Engineer: How does the starting antibody Fv sit on its target, a globin domain-containing protein from Marivita?

Target: MLTTPQVELIQNSFTAAVTARDDLVTDFYQTLFLKAPSVRGMFKEDISDQSEKLAAILQLAVQKLGDLEALVGPLHALGAQHVEYGAEPGHYTAVAETLVECLARAVGPDWTEDHAAAWNNAFTFIAQTMLDGADMAAPRQ

Starting design: VH: DVQLQESGPGLVKPSQSLSLTCTVTGYSITSVSIWNWIRQFPGNELEWMGYIRDSGSTYYNPSLKSRISITRDTSKNQFFLQLNPVTTEDTATYYCARLFSGYFILDYWGQGTLVTVSA VL: DIKMTQSPSLMSASPGEKVTMTCSASSSVLAVYWYQQKPRSSPKPWIYLTSNLASGVPARFSGSGSGTSYSLTISSMEAEDAATYYCQQKSRRLLTFGAGTKLEIK

Folding the sequences together gives this model.
Amino acid sequence: MLTTPQVELIQNSFTAAVTARDDLVTDFYQTLFLKAPSVRGMFKEDISDQSEKLAAILQLAVQKLGDLEALVGPLHALGAQHVEYGAEPGHYTAVAETLVECLARAVGPDWTEDHAAAWNNAFTFIAQTMLDGADMAAPRQ
Amino acid sequence: DVQLQESGPGLVKPSQSLSLTCTVTGYSITSVSIWNWIRQFPGNELEWMGYIRDSGSTYYNPSLKSRISITRDTSKNQFFLQLNPVTTEDTATYYCARLFSGYFILDYWGQGTLVTVSA
Amino acid sequence: DIKMTQSPSLMSASPGEKVTMTCSASSSVLAVYWYQQKPRSSPKPWIYLTSNLASGVPARFSGSGSGTSYSLTISSMEAEDAATYYCQQKSRRLLTFGAGTKLEIK
């Protein structure tokens, strides 16, 4: 479970990151595609619409980290959708590592080990919940 | 505050059916959670038996698949275990537990109920 | 089906000693969960999402790991830490427990 200090760390550093850079989502996709080229085919050729949607979803998810039950339904739906795209656990790990890297770059010298731990906790929660949603959507024996 | 409590017979004869009830208070079993049966053998080994989701969908340990049934009564906020037939190897302490969606930790456990399978 | 292997099955430590026990998965998992159990009690949630302490768990406990290899560490053993520790994972629809590590105080 995310602690109240961890939620505040995430929300404050997210605000700092988006204030410091207007291209955070673009940096994320560029970094992701360099680190994990195999995932590029899971995205549209023109990612501008996906980038705007990702930014909005990320901001909403960060705002709702204090109420995790409200996030479970949307994350289940998102995970079920990603079954159709062939997403696997390793893809969520690559996404998480990339996002932490981009956030650390945007926050700069104020970034600490506590920030990395809090964000990794949040991303593991998101990934686990999306995979659970994928399991609910998968055929049952 | 969420509480789980197991109830049912403590002694069952071999080849009969084991039936247990988990009564849940302080949280609806149709809210976002996963409701589990877990047993602990006399040697302290834990075995996950199966669960029923908030949706009513069930999933079972493959080792028990032909013998296990998990059901619920949402109006009483209860879920049930049925294991049939039983042998002396099914002697264990039986727990019900909530797997909290989102973190996937078994955060609330009942006290456990010992079930002895003996002629 | 993912198997969880805990090592050692039994260990002892003196007060103040650092304690490390391990949990290995037969294939990669996203996270591991730890439970503490004392005699005549239900297991208690102890560590979730590999490294996060459950409510009320002393700060001397920590968890770490990734992929197939995970550990629980006590930085300085105390008498109240004597218990059996179980690791667990959820992959797809299945939960799997390790066989446990019984930790005794010397």

Analyst: It lies across several helices and both ends of the target. Heavy-chain Tyr103 in CDR-H3 rests against target Met1, Leu68 and Phe125, while heavy-chain Arg53 and light-chain Lys90 form salt bridges with target Asp132. Numbering is sequential along each chain. All structures and binding effects here are computed, not measured. Each mutant is compared with the reference, the best design so far.

Engineer: What does light-chain Arg92Gln do?

Analyst: This CDR-L3 arginine packs against target Asp135 and hydrogen-bonds to it through its backbone. The mutant is predicted to bind far more weakly. It has no reliable pose; positive charge may matter beside this acidic patch.

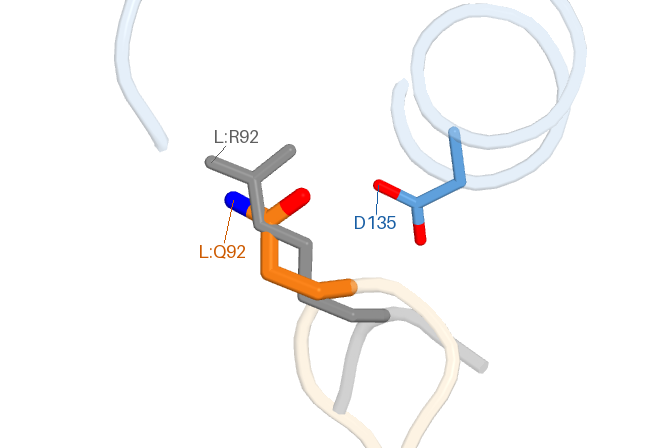
Light-chain Arg92Gln near target Asp135, with the old side chain gray, the new one orange and target residues blue. Only one of the repeated predictions is pictured each time, with dashes for its possible hydrogen bonds; some don't hold up in repeat predictions, and the text doesn't count them.

Engineer: And light-chain Tyr33Asp?

Analyst: The CDR-L1 tyrosine only grazes target Gln128. Predicted affinity is lower, and the pose is uncertain. So faint a contact hardly explains the loss.

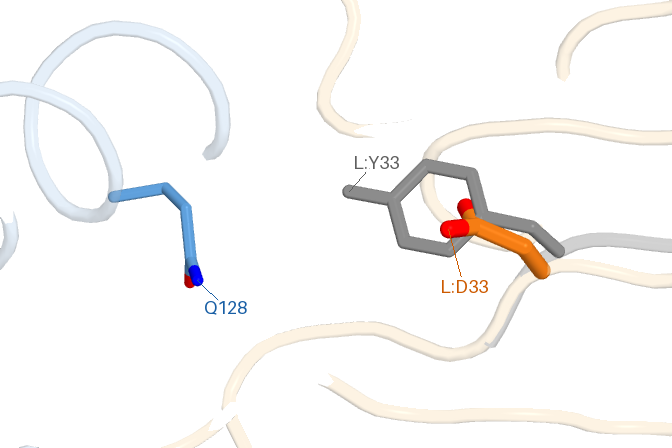
Light-chain Tyr33Asp near target Gln128.

Engineer: How about light-chain Leu30Phe, in the same loop?

Analyst: The leucine lies against target Ala127 and Gln128. Predicted affinity is essentially unchanged. The ring meets target Thr124 and Gln128, apparently trading one contact for another, and heavy-chain Tyr103 switches its hydrogen bond from target Leu2 to Asn121.

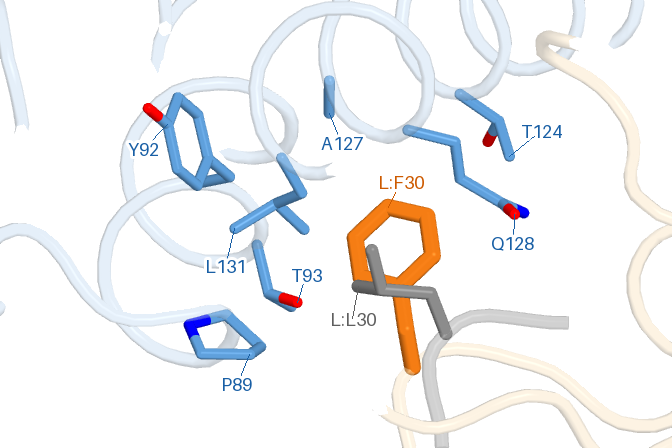
Light-chain Leu30Phe near target Thr124, Ala127 and Gln128.

Engineer: What happens with heavy-chain Arg53Ser?

Analyst: Besides pairing with target Asp132, this CDR-H2 arginine leans on target Met136. The modelled interface deteriorates sharply. No dependable pose emerges, probably because serine has neither the charge nor the reach.

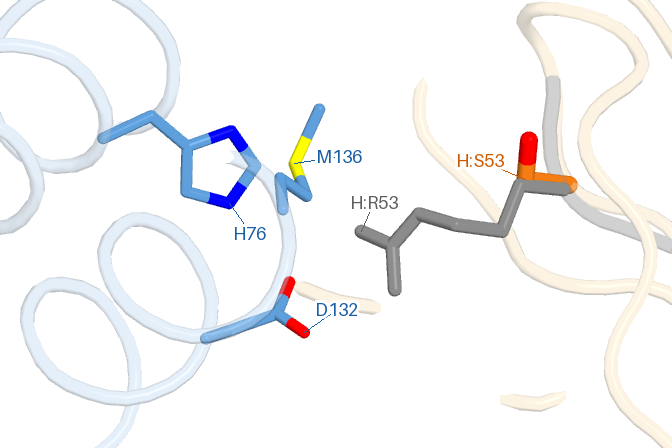
Heavy-chain Arg53Ser, overlaid on the reference pose, near target Asp132 and Met136.

Engineer: And heavy-chain Arg53Asn?

Analyst: It replaces the same partner of target Asp132 and Met136. This is expected to be a much weaker binder, with no settled pose. A short, neutral amide cannot supply the salt bridge either.

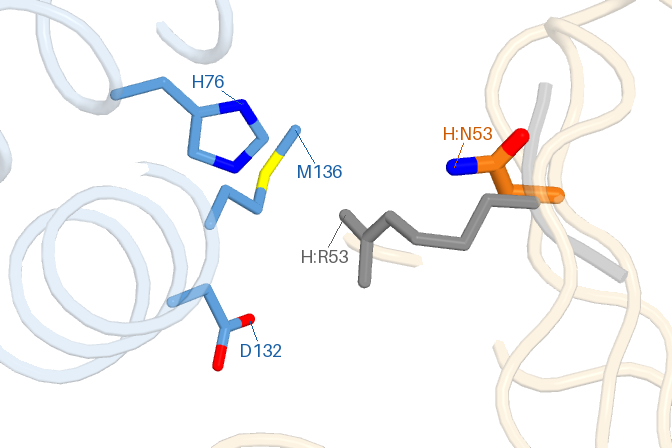
Heavy-chain Arg53Asn near target His76, Asp132 and Met136.

Engineer: What about heavy-chain Tyr59Asp + heavy-chain Leu99Met + light-chain Leu30Phe?

Analyst: Tyr59 in CDR-H2 brushes target Arg140, Leu99 in CDR-H3 has no lasting target contact, and Leu30 meets target Ala127 and Gln128. The mutant is predicted to bind more tightly and becomes the reference. Asp59 forms a salt bridge with target Arg140, Phe30 extends to target Thr124 and Leu131, and Met99 makes no stable contact. Heavy-chain Tyr103 and light-chain Tyr48 gain hydrogen bonds to target Asn121. This mutant alone cannot apportion the credit.

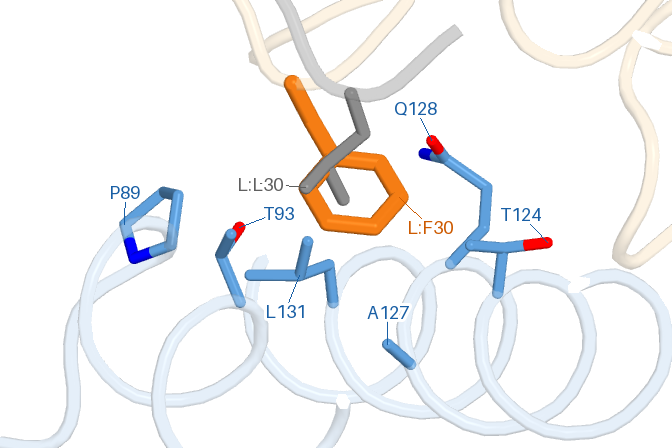
Light-chain Leu30Phe near target Thr124, Ala127, Gln128 and Leu131.

Engineer: How does heavy-chain Tyr103Lys fare?

Analyst: The tyrosine packs against target Met1, Leu68 and Phe125 and hydrogen-bonds to target Asn121. The replacement is expected to reduce affinity greatly. The pose is unresolved, plausibly because a charged, flexible side chain suits this hydrophobic patch poorly.

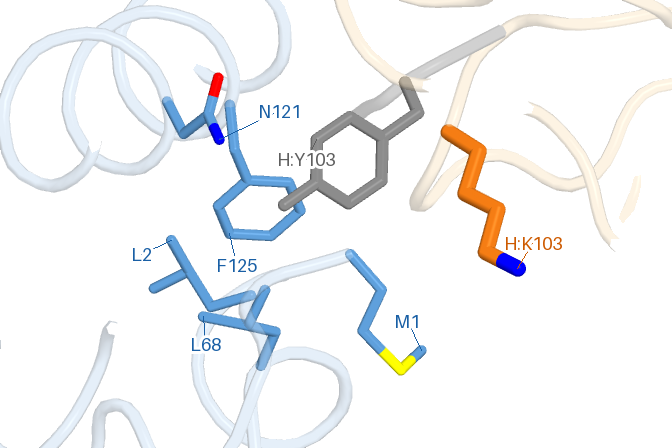
Heavy-chain Tyr103Lys near target Met1, Leu68, Asn121 and Phe125.

Engineer: And heavy-chain Ser101Leu + heavy-chain Tyr103Phe + light-chain Lys90Tyr?

Analyst: Ser101 touches target Val72, Tyr103 occupies that hydrophobic patch, and Lys90 pairs with target Asp132. Predicted affinity is far lower, with no trustworthy pose. Added bulk, the missing hydroxyl or the lost charge could each be responsible.

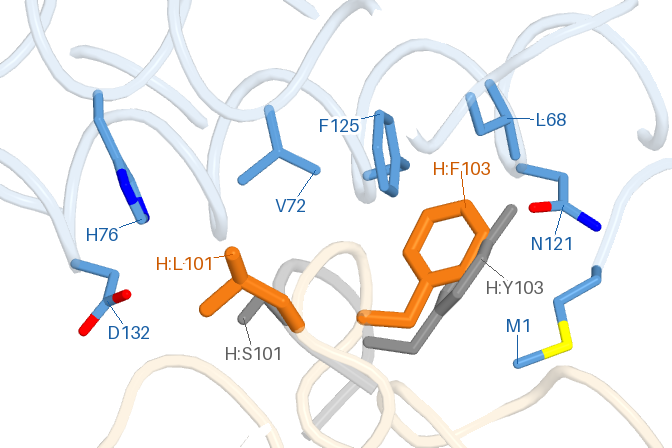
Heavy-chain Ser101Leu + Tyr103Phe, overlaid on the reference pose, near target Val72, Asn121 and Phe125.

Engineer: What if heavy-chain Asp59Tyr restores the original residue?

Analyst: The aspartate holds the salt bridge to target Arg140. The modelled interface deteriorates. Tyrosine packs against that arginine and hydrogen-bonds to it, but light-chain Arg92 and Arg93 each lose a backbone hydrogen bond to the target. This isolates Asp59 as a contributor, probably through its charge.

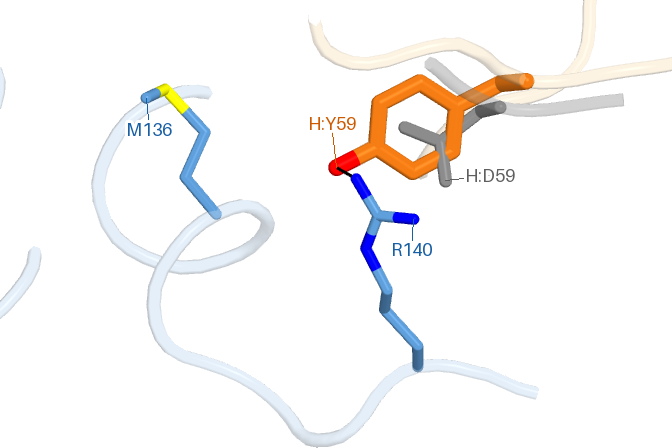
Heavy-chain Asp59Tyr near target Met136 and Arg140.

Engineer: What comes of heavy-chain Asp59Arg + heavy-chain Tyr103Arg + light-chain Ala31Thr?

Analyst: Asp59 pairs with target Arg140, Tyr103 covers the patch around target Phe125, and Ala31 skims target Gln128. The mutant is predicted to bind much more weakly and cannot be placed reliably. Repulsion from Arg140 and charge in the hydrophobic patch are both plausible, though inseparable here.

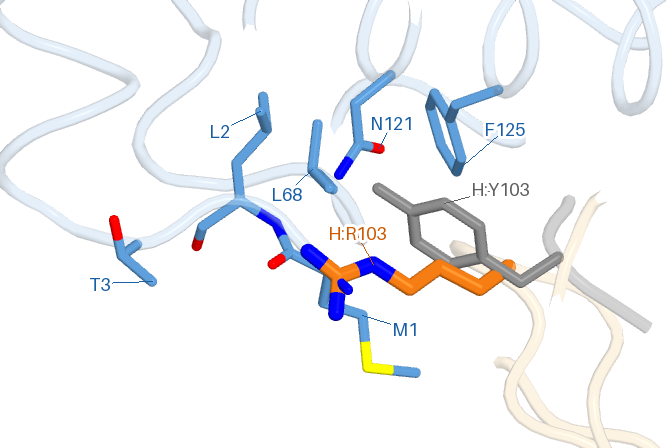
Heavy-chain Tyr103Arg, overlaid on the reference pose, near target Met1, Leu68 and Phe125.

Engineer: How about reversing a charge with heavy-chain Arg53Glu?

Analyst: The arginine still engages target Asp132 and Met136. The replacement is expected to reduce affinity. Glutamate finds no lasting target contact, so the lost interactions are the likely cause. The contacts do not explain why this drop is milder than the earlier ones with neutral residues.

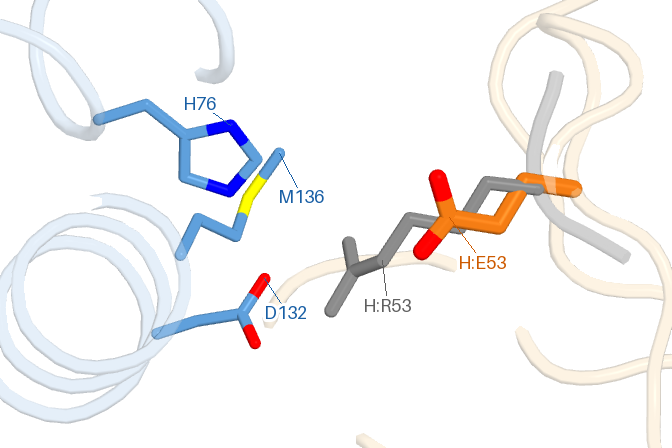
Heavy-chain Arg53Glu near target Asp132 and Met136.

Engineer: And heavy-chain Gly102Ser + light-chain Lys90Asn + light-chain Arg93Ile?

Analyst: Gly102 lightly touches target Phe125, Gln128 and Thr129, and Lys90 pairs with target Asp132. Arg93 hydrogen-bonds to the backbone of target Asp135 and Met136, while sitting near the like-charged target Arg140. The modelled interface deteriorates severely, leaving no credible pose. Crowding at the glycine or the loss of either basic residue might account for it.

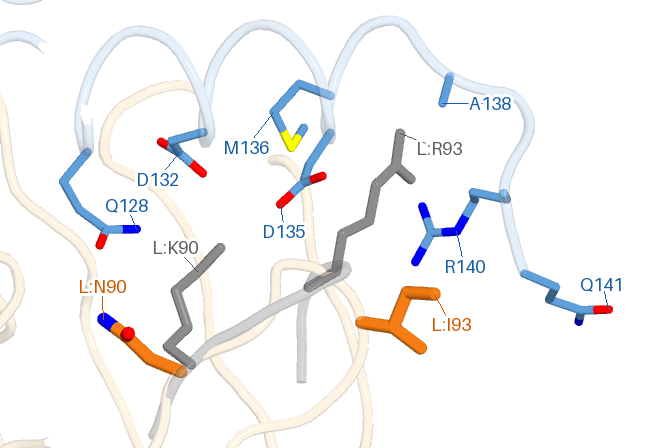
Light-chain Lys90Asn + Arg93Ile, overlaid on the reference pose, near target Asp132, Asp135 and Arg140.

Engineer: What does heavy-chain Val32Gln do?

Analyst: This CDR-H1 valine rests on target Val72. The mutant is expected to be a weaker binder. Glutamine touches both target Glu69 and Val72, while light-chain Arg93 stops packing against target Met136. A polar amide may be a poorer partner for a hydrophobic valine.

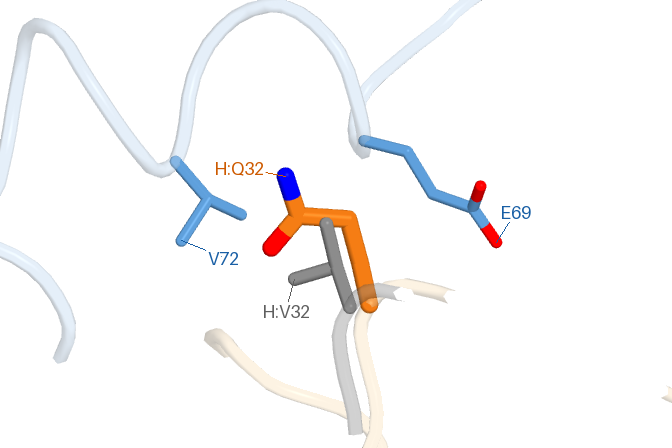
Heavy-chain Val32Gln near target Glu69 and Val72.

Engineer: How does heavy-chain Arg53Asn behave in the current reference?

Analyst: Arg53 has the same contacts with target Asp132 and Met136. Predicted affinity is again far lower. Asparagine merely grazes Met136, suggesting that the added salt bridge to target Arg140 cannot stand in for this one.

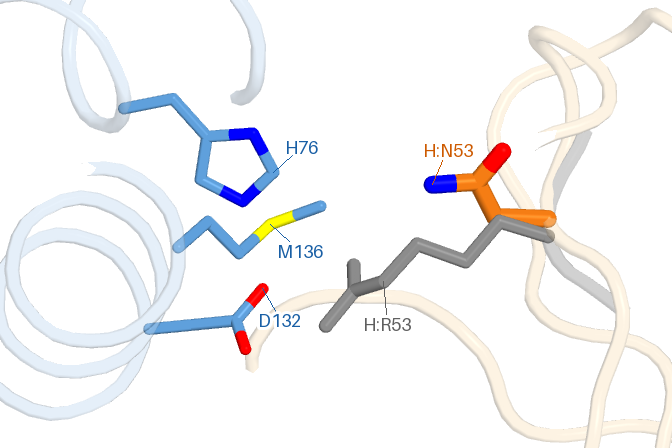
Heavy-chain Arg53Asn near target Asp132 and Met136.

Engineer: And heavy-chain Phe104Met?

Analyst: This CDR-H3 ring lies against target Gln128 and Asp132. The replacement is expected to enhance affinity, and the mutant becomes the reference. Methionine keeps both contacts. Heavy-chain Gly102 gains a backbone hydrogen bond to target Thr129, while heavy-chain Ser101 leaves target Val72. Perhaps the flexible side chain lets the loop settle better.

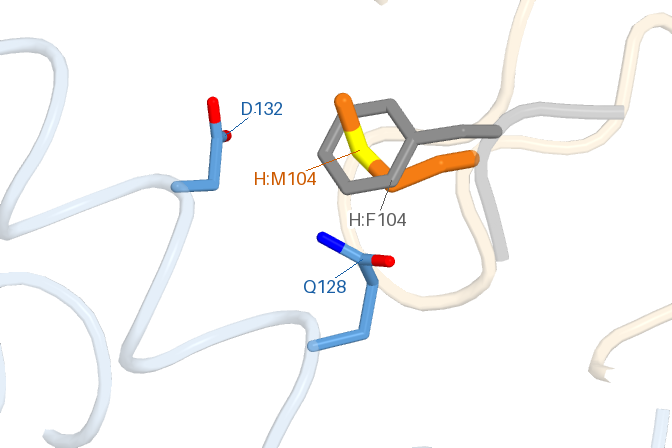
Heavy-chain Phe104Met near target Gln128 and Asp132.

Engineer: What does light-chain Tyr33Asp do in this background?

Analyst: Here the tyrosine hydrogen-bonds to target Gln128. The mutant is predicted to bind more tightly and becomes the reference. Aspartate has no stable target contact. Light-chain Lys90 gives up salt bridges to target Asp132 and Asp135 to pack against Gln128, and light-chain Asn52 gains a hydrogen bond to target Thr124. These shifts do not clearly explain the gain. The same replacement lowered predicted affinity in the starting design, so its effect depends on context.

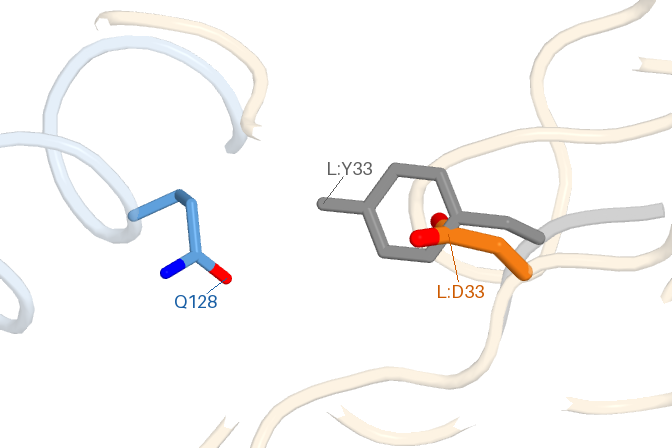
Light-chain Tyr33Asp near target Gln128.

Engineer: Which design comes out best overall?

Analyst: That latest mutant, carrying heavy-chain Tyr59Asp + Leu99Met + Phe104Met and light-chain Leu30Phe + Tyr33Asp. It is predicted to bind far more tightly than the start, and its interface is modelled with confidence.

Final design: VH: DVQLQESGPGLVKPSQSLSLTCTVTGYSITSVSIWNWIRQFPGNELEWMGYIRDSGSTDYNPSLKSRISITRDTSKNQFFLQLNPVTTEDTATYYCARMFSGYMILDYWGQGTLVTVSA VL: DIKMTQSPSLMSASPGEKVTMTCSASSSVFAVDWYQQKPRSSPKPWIYLTSNLASGVPARFSGSGSGTSYSLTISSMEAEDAATYYCQQKSRRLLTFGAGTKLEIK

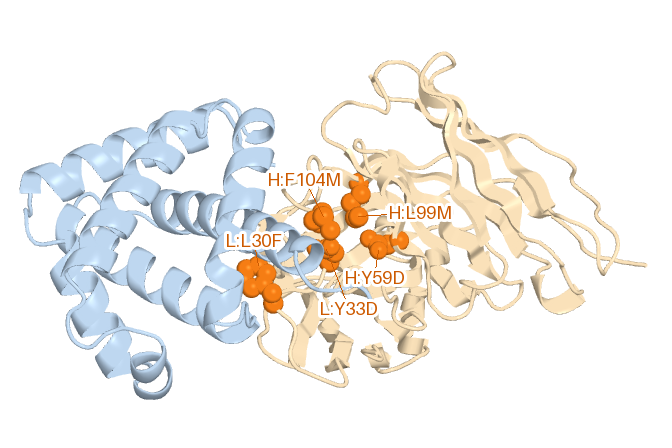
The final complex, with the target pale blue, the binder pale orange and side chains differing from the start as orange spheres.

Engineer: So what does this target want from a binder?

Analyst: The predictions favor complementary charges: heavy-chain Arg53 against target Asp132, heavy-chain Asp59 against target Arg140, and light-chain Arg92 beside target Asp135. They favor an aromatic ring, here tyrosine, at heavy-chain 103 for target Met1, Leu68 and Phe125, a small hydrophobic residue at heavy-chain 32 for target Val72, and methionine over phenylalanine at heavy-chain 104. Light-chain Phe30 covers the helix around target Ala127 but is neutral alone, and light-chain Asp33 helps only in the later background. The predictions argue against removing the arginines at heavy-chain 53 or light-chain 92, putting positive charge at heavy-chain 103, or placing a long polar side chain against target Val72.